# Varying an antibody against a DUF3263 protein

The target was a DUF3263 domain-containing protein from Actinomycetes: MSSASRDQLSEQERAILRLEEQRFRYSGAKDRAIRDRTGLTPTAYYQVLNALLDRQASMAYRPLLVQRLRAMRGTRRRAVRPSPSLQPSPSQEN

The starting binder was an antibody Fv: VH: QITLKESGPTLVKPTQTLTLTCTFSGFSLSTSGIAVSWIRQPPGKALEWLASITRSGHADYNPSLKSRLTVTKDTSKNQVVLTMTNMDPVDTATYYCARYHGFELDYWGQGTLVTVSS VL: DIQMTQSPSSLSTSVGDRVTITCRASQDISLDLAWYQQKPGKAPKLLIYDADLLQSGVASRFSGSGSGTDFTFTISSLQPEDVATYFCQQDLNDTYTFGQGTKLEIK

Structure prediction before any mutation:
């Protein structure tokens, strides 16, 4: 069941969810990874991410991430941007 | 038809620099979500990831080997070049290039055996 | 630094038998595990991605399961052409580590 549901995610949609789990040292590093891995501008990326969080396939793929991001969306103040990611020793991949 | 092929010397001496070229077809590094990766396999041993490079030219390296590795690309020629300095007999291995797409190494070259000996 | 521990290191069994190979990650890697088949003198071939999703063109007798740290690869009925070495590979945070491999032979 959950594997069949996950099979409905496109490569781009999987890339978006995996990027949200990664830490990035600087916001510019995340913006580069977004463009390299998804082909989206950062603005378009976050629009797609927001819609993606409502998909059952996303919950099947990354249940803890999606639960956390859904909760943050419901309670966070929109004037505060998501915290910059810090990337630990492993380098970013694209 | 996606293919990759490794080329370069098959015999190098200790301390020399190895340069290998991956020539690929059927895809382009200009496409998002794609990288070309280098992996080696010493005879009878496990695979070891060396490096990857993306369309922006950003390269990531195995931390244990990072000081010895450089990867560059020529997108117009569909080529990626690995340089590994200060070769030692323990670096004798089959060297593969592979396409990274969808978070998997889905197409591999045939590999080239590089022997490091005097 | 995520280490992948495979077991067994080798396995000899009969055509038609069920084969089970395990892989343990040193930390939680969620579903980010792939299984590869490598025949002598050949490059690895991707069989399973995302722990349990079958790559296109791969026979249905191959399957994967697991999440977190413990993963299993299964051949439901071993065929002669399945003689190979099998590797797991993790890809969390763009660091790639491979299991040491399981050499599968037919008695």
């Amino acid at each position: 069941m959950s594997s069949a549901s996950r099979d409905q995610l496109s490569e781009q949609e999987r890339a978006i969810l995996r990027l949200e789990e990664q830490r990035f040292r600087y916001s510019g590093a995340k913006d580069r990874a977004i463009r390299d891995r998804t082909g989206l501008t950062p603005t378009a990326y976050y629009q797609v991410l927001n819609a993606l969080l409502d998909r059952q396939a996303s919950m099947a793929y990354r249940p803890l991430l999606v639960q956390r991001l859904r909760a943050m969306r419901g309670t966070r103040r929109r004037a505060v941007r998501p915290s910059p990611s810090l990337q630990p020793s492993p380098s970013q991949e694209n | 038809q996606i293919t990759l092929k490794e080329s370069g010397p098959t015999l190098v001496k200790p301390t020399q620099t190895l340069t290998l070229t991956c020539t690929f077809s059927g895809f382009s590094l200009s496409t998002s979500g794609i990288a070309v990766s280098w992996i080696r396999q010493p005879p009878g041993k496990a695979l070891e990831w060396l490096a990857s490079i993306t369309r922006s030219g950003h390269a990531d390296y195995n931390p244990s080997l990072k000081s010895r590795l450089t990867v560059t690309k020529d997108t117009s020629k569909n080529q990626v070049v690995l340089t590994m300095t200060n070769m030692d007999p323990v670096d004798t291995a089959t060297y593969y290039c592979a396409r990274y797409h969808g978070f998997e190494l889905d197409y591999w070259g045939q590999g080239t055996l590089v022997t490091v000996s005097s | 630094d995520i280490q992948m521990t495979q077991s067994p290191s080798s396995l000899s069994t009969s055509v038609g038998d069920r084969v089970t190979i395990t892989c343990r990650a040193s930390q939680d890697i969620s579903l980010d595990l792939a299984w590869y088949q490598q025949k002598p003198g050949k490059a690895p071939k991707l069989l399973i991605y995302d722990a349990d999703l079958l790559q296109s063109g791969v026979a249905s007798r191959f399957s994967g399961s697991g999440s977190g740290t413990d993963f299993t690869f299964t051949i439901s009925s071993l065929q002669p052409e399945d003689v190979a070495t099998y590797f797991c590979q993790q890809d969390l945070n763009d660091t790639y580590t491979f299991g040491q491999g399981t050499k599968l032979e037919i008695k």

The mostly helical target site mixed arginines (R14, R18, R37, R62) with acidic residues (E11, E21, D36). Numbering runs sequentially along each chain. All structures and outcomes here were computed, not measured, by predicting each complex and assessing its interface.

## Round 1

The starting design served as the current lead. Light-chain D50->W replaced a CDR-L2 aspartate that formed a salt bridge with target R14 and a backbone hydrogen bond to R6. The mutation was predicted to impair binding. No reliable pose emerged, but a bulky, neutral ring could not have supplied that salt bridge.

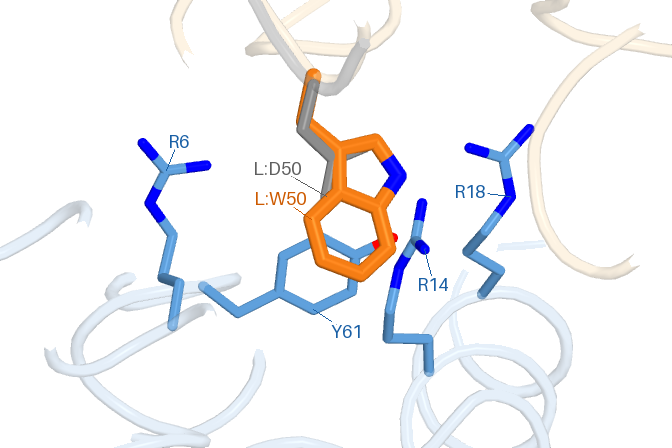
Light-chain D50->W is overlaid on the earlier pose near target R6 and R14, with the old side chain gray, the new orange and target residues blue. Dashes in these pictures mark polar contacts in a single prediction; the text counts only contacts that most of the models share.

## Round 2

Light-chain D94->G removed a CDR-L3 side chain that hydrogen-bonded to target Q22 and paired with R37. The variant ranked lower. Its placement was uncertain; glycine probably sacrificed both interactions and loosened the loop.

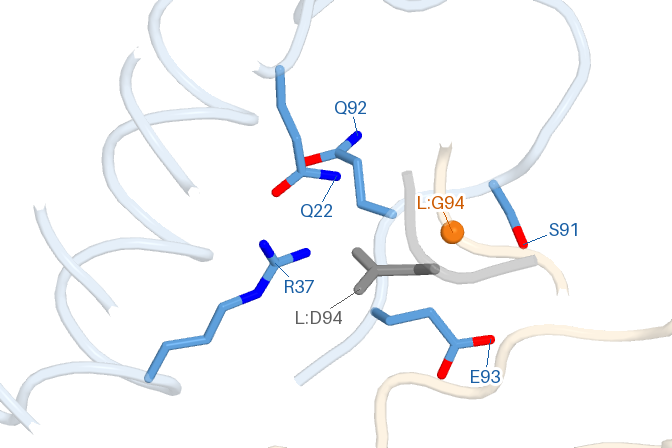
Light-chain D94->G is overlaid on the earlier pose near target Q22 and R37.

## Round 3

Light-chain D52->S altered a CDR-L2 salt-bridge partner of target R6. The calculation disfavored it. The modelled complex was unreliable, though the starting pose may have depended on that charge pair.

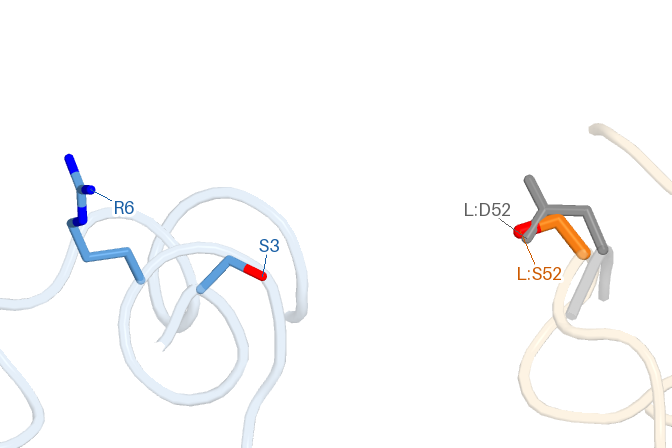
Light-chain D52->S is shown with target S3 and R6.

## Round 4

Light-chain D32->Q/N93->K changed CDR-L1 and CDR-L3. D32 had formed salt bridges with target R18 and R62 while lying near the like-charged E21; N93 had grazed target Q22. The pair was predicted to bind worse. Without a trustworthy pose, neither glutamine's length nor lysine's positive charge could be singled out.

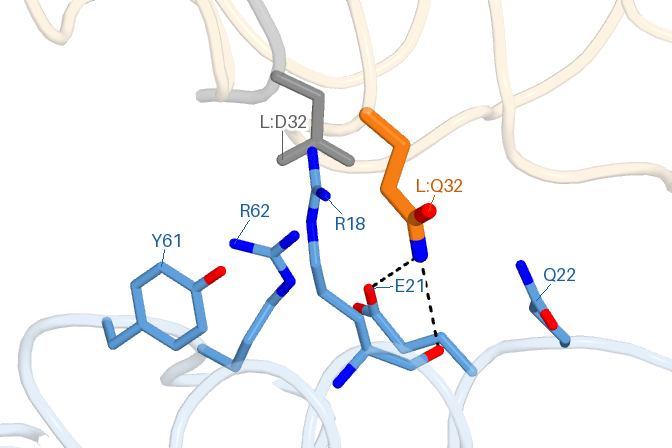
Light-chain D32->Q appears beside target R18, E21 and R62.

## Round 5

Next came heavy-chain R55->K/light-chain D50->Y. R55, in CDR-H2, had paired with target D36 and hydrogen-bonded to the R35 backbone, while D50 had engaged target R14 and R6. The combination was predicted to diminish binding. Its geometry was unresolved, but losing the aspartate, as in round 1, was a plausible cause.

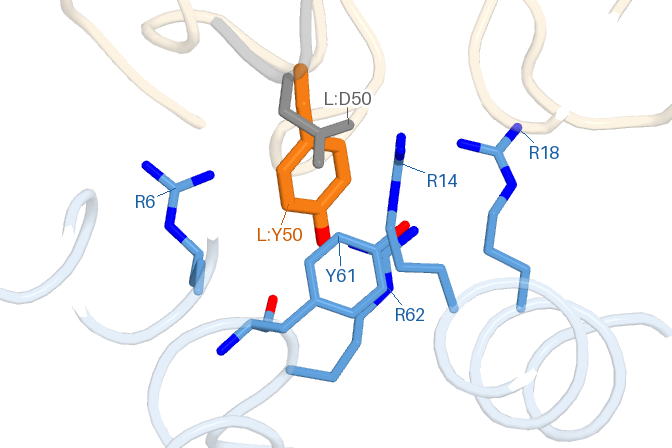
Light-chain D50->Y is overlaid on the earlier pose near target R6, R14 and R18.

## Round 6

Light-chain L53->F enlarged a CDR-L2 residue resting against target S3. This ranked lower. The ring may have fitted poorly, although no dependable structure showed why.

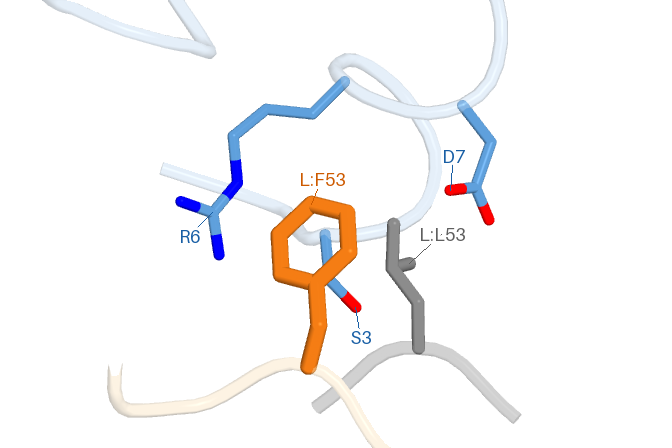
Light-chain L53->F is drawn with target S3, R6 and D7.

## Round 7

Heavy-chain R55->F/D60->K replaced the arginine holding target R35 and D36, plus a CDR-H2 aspartate without persistent target contact. The calculation disfavored the pair. The pose was uncertain, and either lost polar bonds or the charge reversal could have contributed.

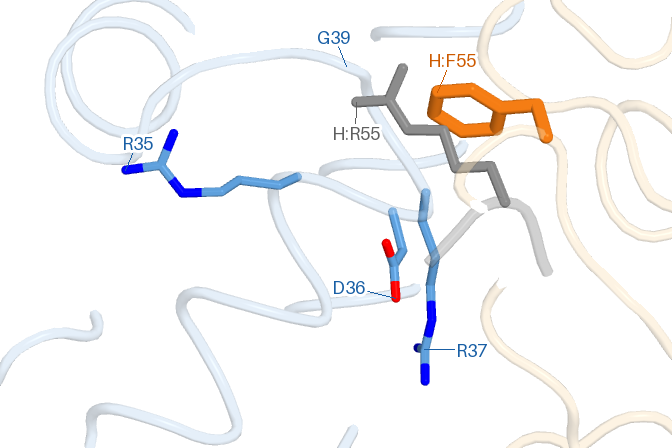
Heavy-chain R55->F appears near target R35 and D36.

## Round 8

Heavy-chain I53->L/D60->P changed CDR-H2 residues that did not consistently reach the target. Predicted binding worsened, leaving the starting design as the current lead. Contacts offered no explanation and no clear pose formed; proline may have distorted the loop.

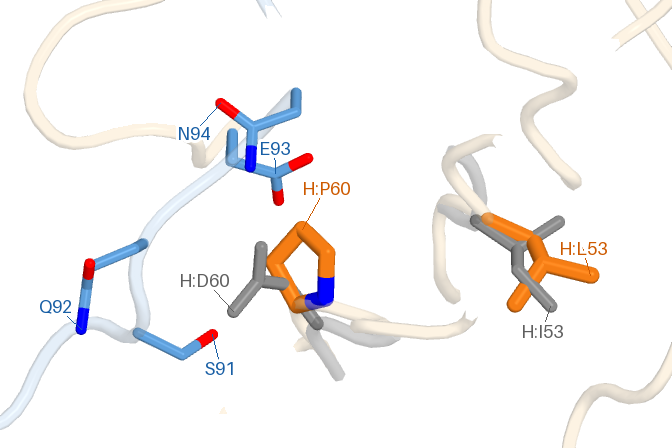
Heavy-chain I53->L/D60->P is overlaid on the earlier pose with target S91 through N94.

## Round 9

Light-chain D32->N neutralized the aspartate lying among target R18, R62 and E21. It ranked far higher and became the current lead.

Asparagine hydrogen-bonded to all three and stayed against R18. The pose shifted: light-chain S30 and D50 gained hydrogen bonds to target E21 and Y61, respectively, while heavy-chain R55 lost its salt bridge. An amide both donates and accepts hydrogen bonds, so it probably relieved repulsion from E21 while still accommodating the arginines. Round 4's glutamine shared that chemistry, but was longer and came with another mutation.

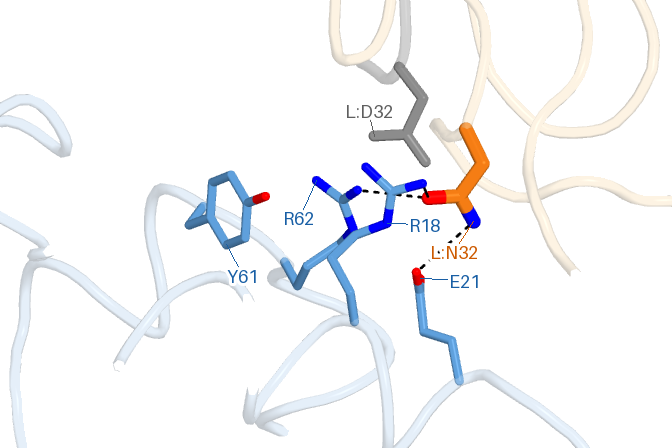
Light-chain D32->N is shown among target R18, E21 and R62.

## Round 10

Heavy-chain S32->A/G102->I changed a CDR-H1 serine skimming target R35 through G39 and a CDR-H3 glycine that by then lacked stable contact. The pair was predicted to boost binding and was carried forward.

Alanine settled against target T38 and isoleucine against target E11, while heavy-chain F103 regained packing with target R14. Added nonpolar contact probably helped, since even charged side chains offer carbon surface, but neither mutation was tested alone.

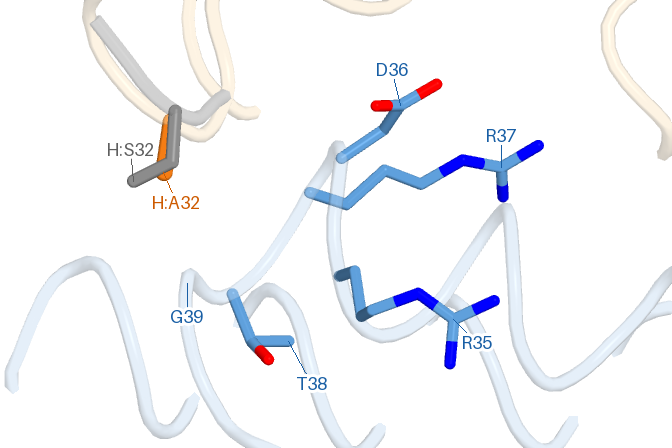
Heavy-chain S32->A lies alongside target R35 through G39.

## Round 11

Light-chain S30->E/L31->T replaced CDR-L1 residues that had hydrogen-bonded to target E21 and leaned on target R62, respectively. The variant was predicted to bind worse. Threonine hydrogen-bonded to R62, but glutamate put negative charge beside E21, plausibly recreating the repulsion relieved in round 9. Light-chain D50 also lost its salt bridge to target R62.

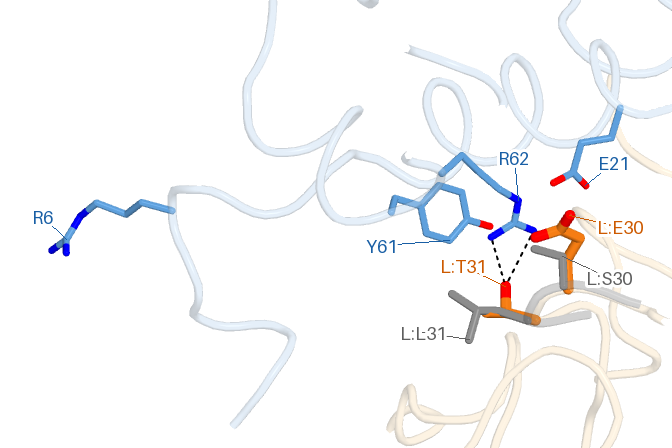
Light-chain S30->E/L31->T is drawn with target E21 and R62.

## Round 12

Heavy-chain Y100->I/light-chain D52->S altered a CDR-H3 tyrosine that brushed target R18 and an aspartate that now only grazed target R6. Predicted binding improved, making this the current lead.

Neither new residue made substantial contact. However, heavy-chain I102 gained packing against target R14 and a backbone hydrogen bond to R37, suggesting that CDR-H3 had resettled. Unlike in round 3, D52 had no salt bridge to lose, which may explain why serine was tolerated. The individual contributions remained unknown.

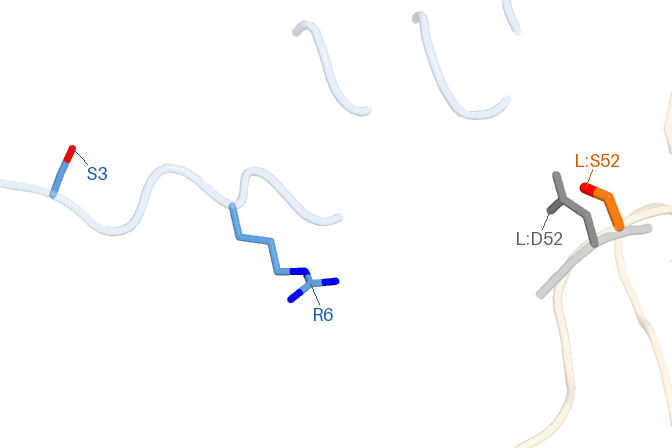
Light-chain D52->S appears with target S3 and R6.

## Round 13

Light-chain D50->F/D94->E changed two aspartates. D50 by then paired with target R14, R18 and R62 and hydrogen-bonded to Y61; D94 still held target Q22 and R37. The variant was disfavored by the calculation.

In a shifted pose, phenylalanine lay against target R18, E21 and R62, and glutamate scarcely reached target F24. Packing apparently could not replace the charge network, and the longer acid did not preserve the bridge to R37.

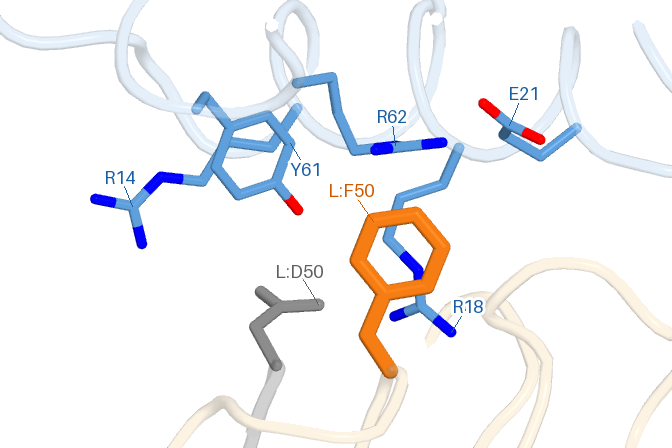
Light-chain D50->F is shown among target R14, R18, Y61 and R62.

## Round 14

Heavy-chain E104->V/light-chain L31->Y replaced a CDR-H3 salt-bridge partner of target R14 and the leucine against target R62. Predicted binding was about the same, so the current lead stayed. Valine made no lasting contact, while tyrosine covered target R62 and P63. Extra packing may have offset the lost charge pairing.

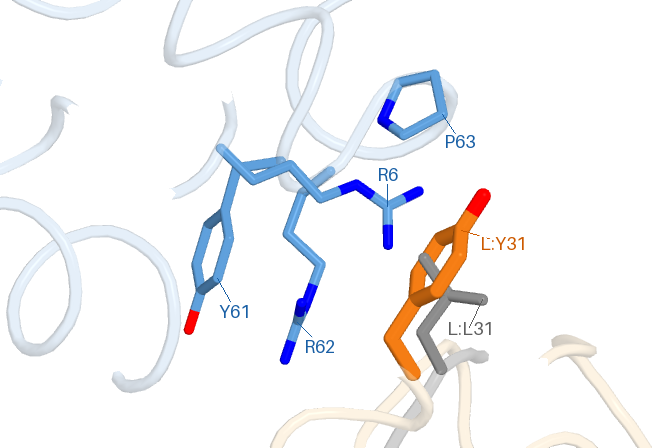
Light-chain L31->Y appears beside target R62 and P63.

## Round 15

Heavy-chain H101->F changed a CDR-H3 histidine that both rested against and hydrogen-bonded to target E11. It ranked about level and was not retained. Phenylalanine kept only the packing, suggesting that the hydrogen bond added little.

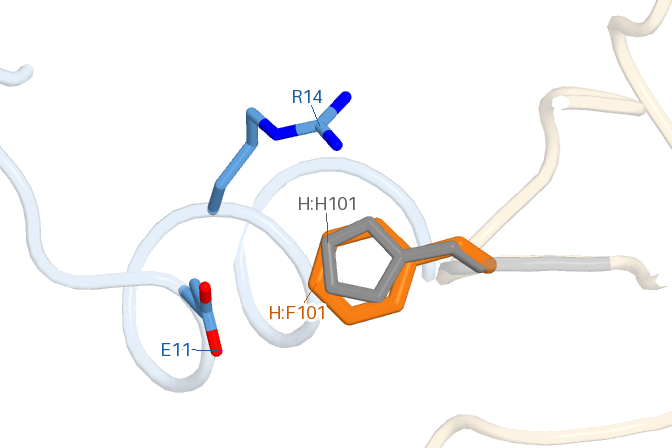
Heavy-chain H101->F is drawn with target E11 and R14.

## Round 16

Heavy-chain I102->V trimmed the residue nestled against target E11, R14 and A15, with a backbone hydrogen bond to R37. The ranking was essentially unchanged, and isoleucine stayed. Valine preserved all those contacts, so the extra carbon appeared dispensable.

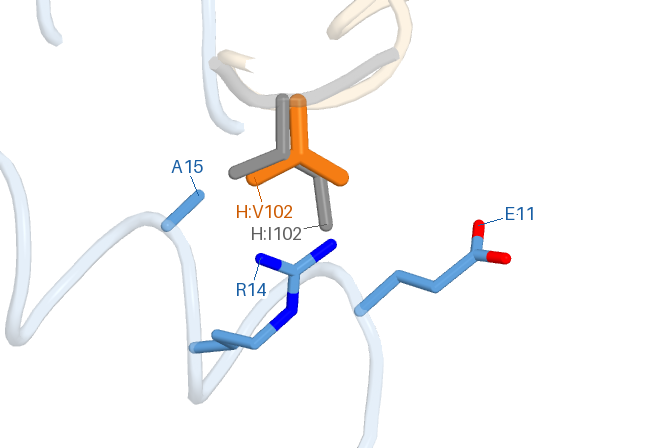
Heavy-chain I102->V is shown against target E11, R14 and A15.

## What this target wants

The best design came from round 12 and ranked far higher than the start. It carried heavy-chain S32->A/Y100->I/G102->I and light-chain D32->N/D52->S.

Its sequence was: VH: QITLKESGPTLVKPTQTLTLTCTFSGFSLSTAGIAVSWIRQPPGKALEWLASITRSGHADYNPSLKSRLTVTKDTSKNQVVLTMTNMDPVDTATYYCARIHIFELDYWGQGTLVTVSS VL: DIQMTQSPSSLSTSVGDRVTITCRASQDISLNLAWYQQKPGKAPKLLIYDASLLQSGVASRFSGSGSGTDFTFTISSLQPEDVATYFCQQDLNDTYTFGQGTKLEIK

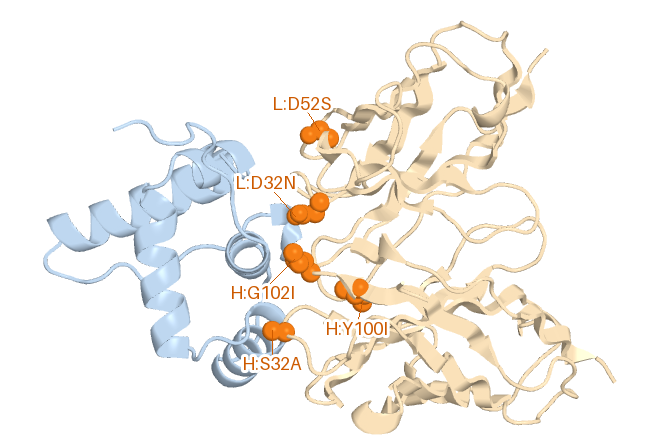
The whole final complex shows the target in pale blue and the binder in pale orange, with side chains differing from the start as orange spheres.

The predictions favor short acids facing the target's arginines: light-chain D50 toward R14, R18 and R62, and light-chain D94 toward R37. Beside target E21, they favor neutral hydrogen-bonding groups, most clearly light-chain N32 and probably S30.

On the heavy chain, they favor nonpolar residues at 32, 100 and 102, although these arrived in paired mutations. Isoleucine or valine suits 102, and histidine or phenylalanine suits 101. Heavy-chain G33, T54 and S56 hydrogen-bonded to target D36, and light-chain D91 paired with target R18, but none was varied.

The calculations argue against aromatic rings at light-chain 50 or 53, glycine at light-chain 94, and negative charge near target E21, even where an arginine offers a salt bridge.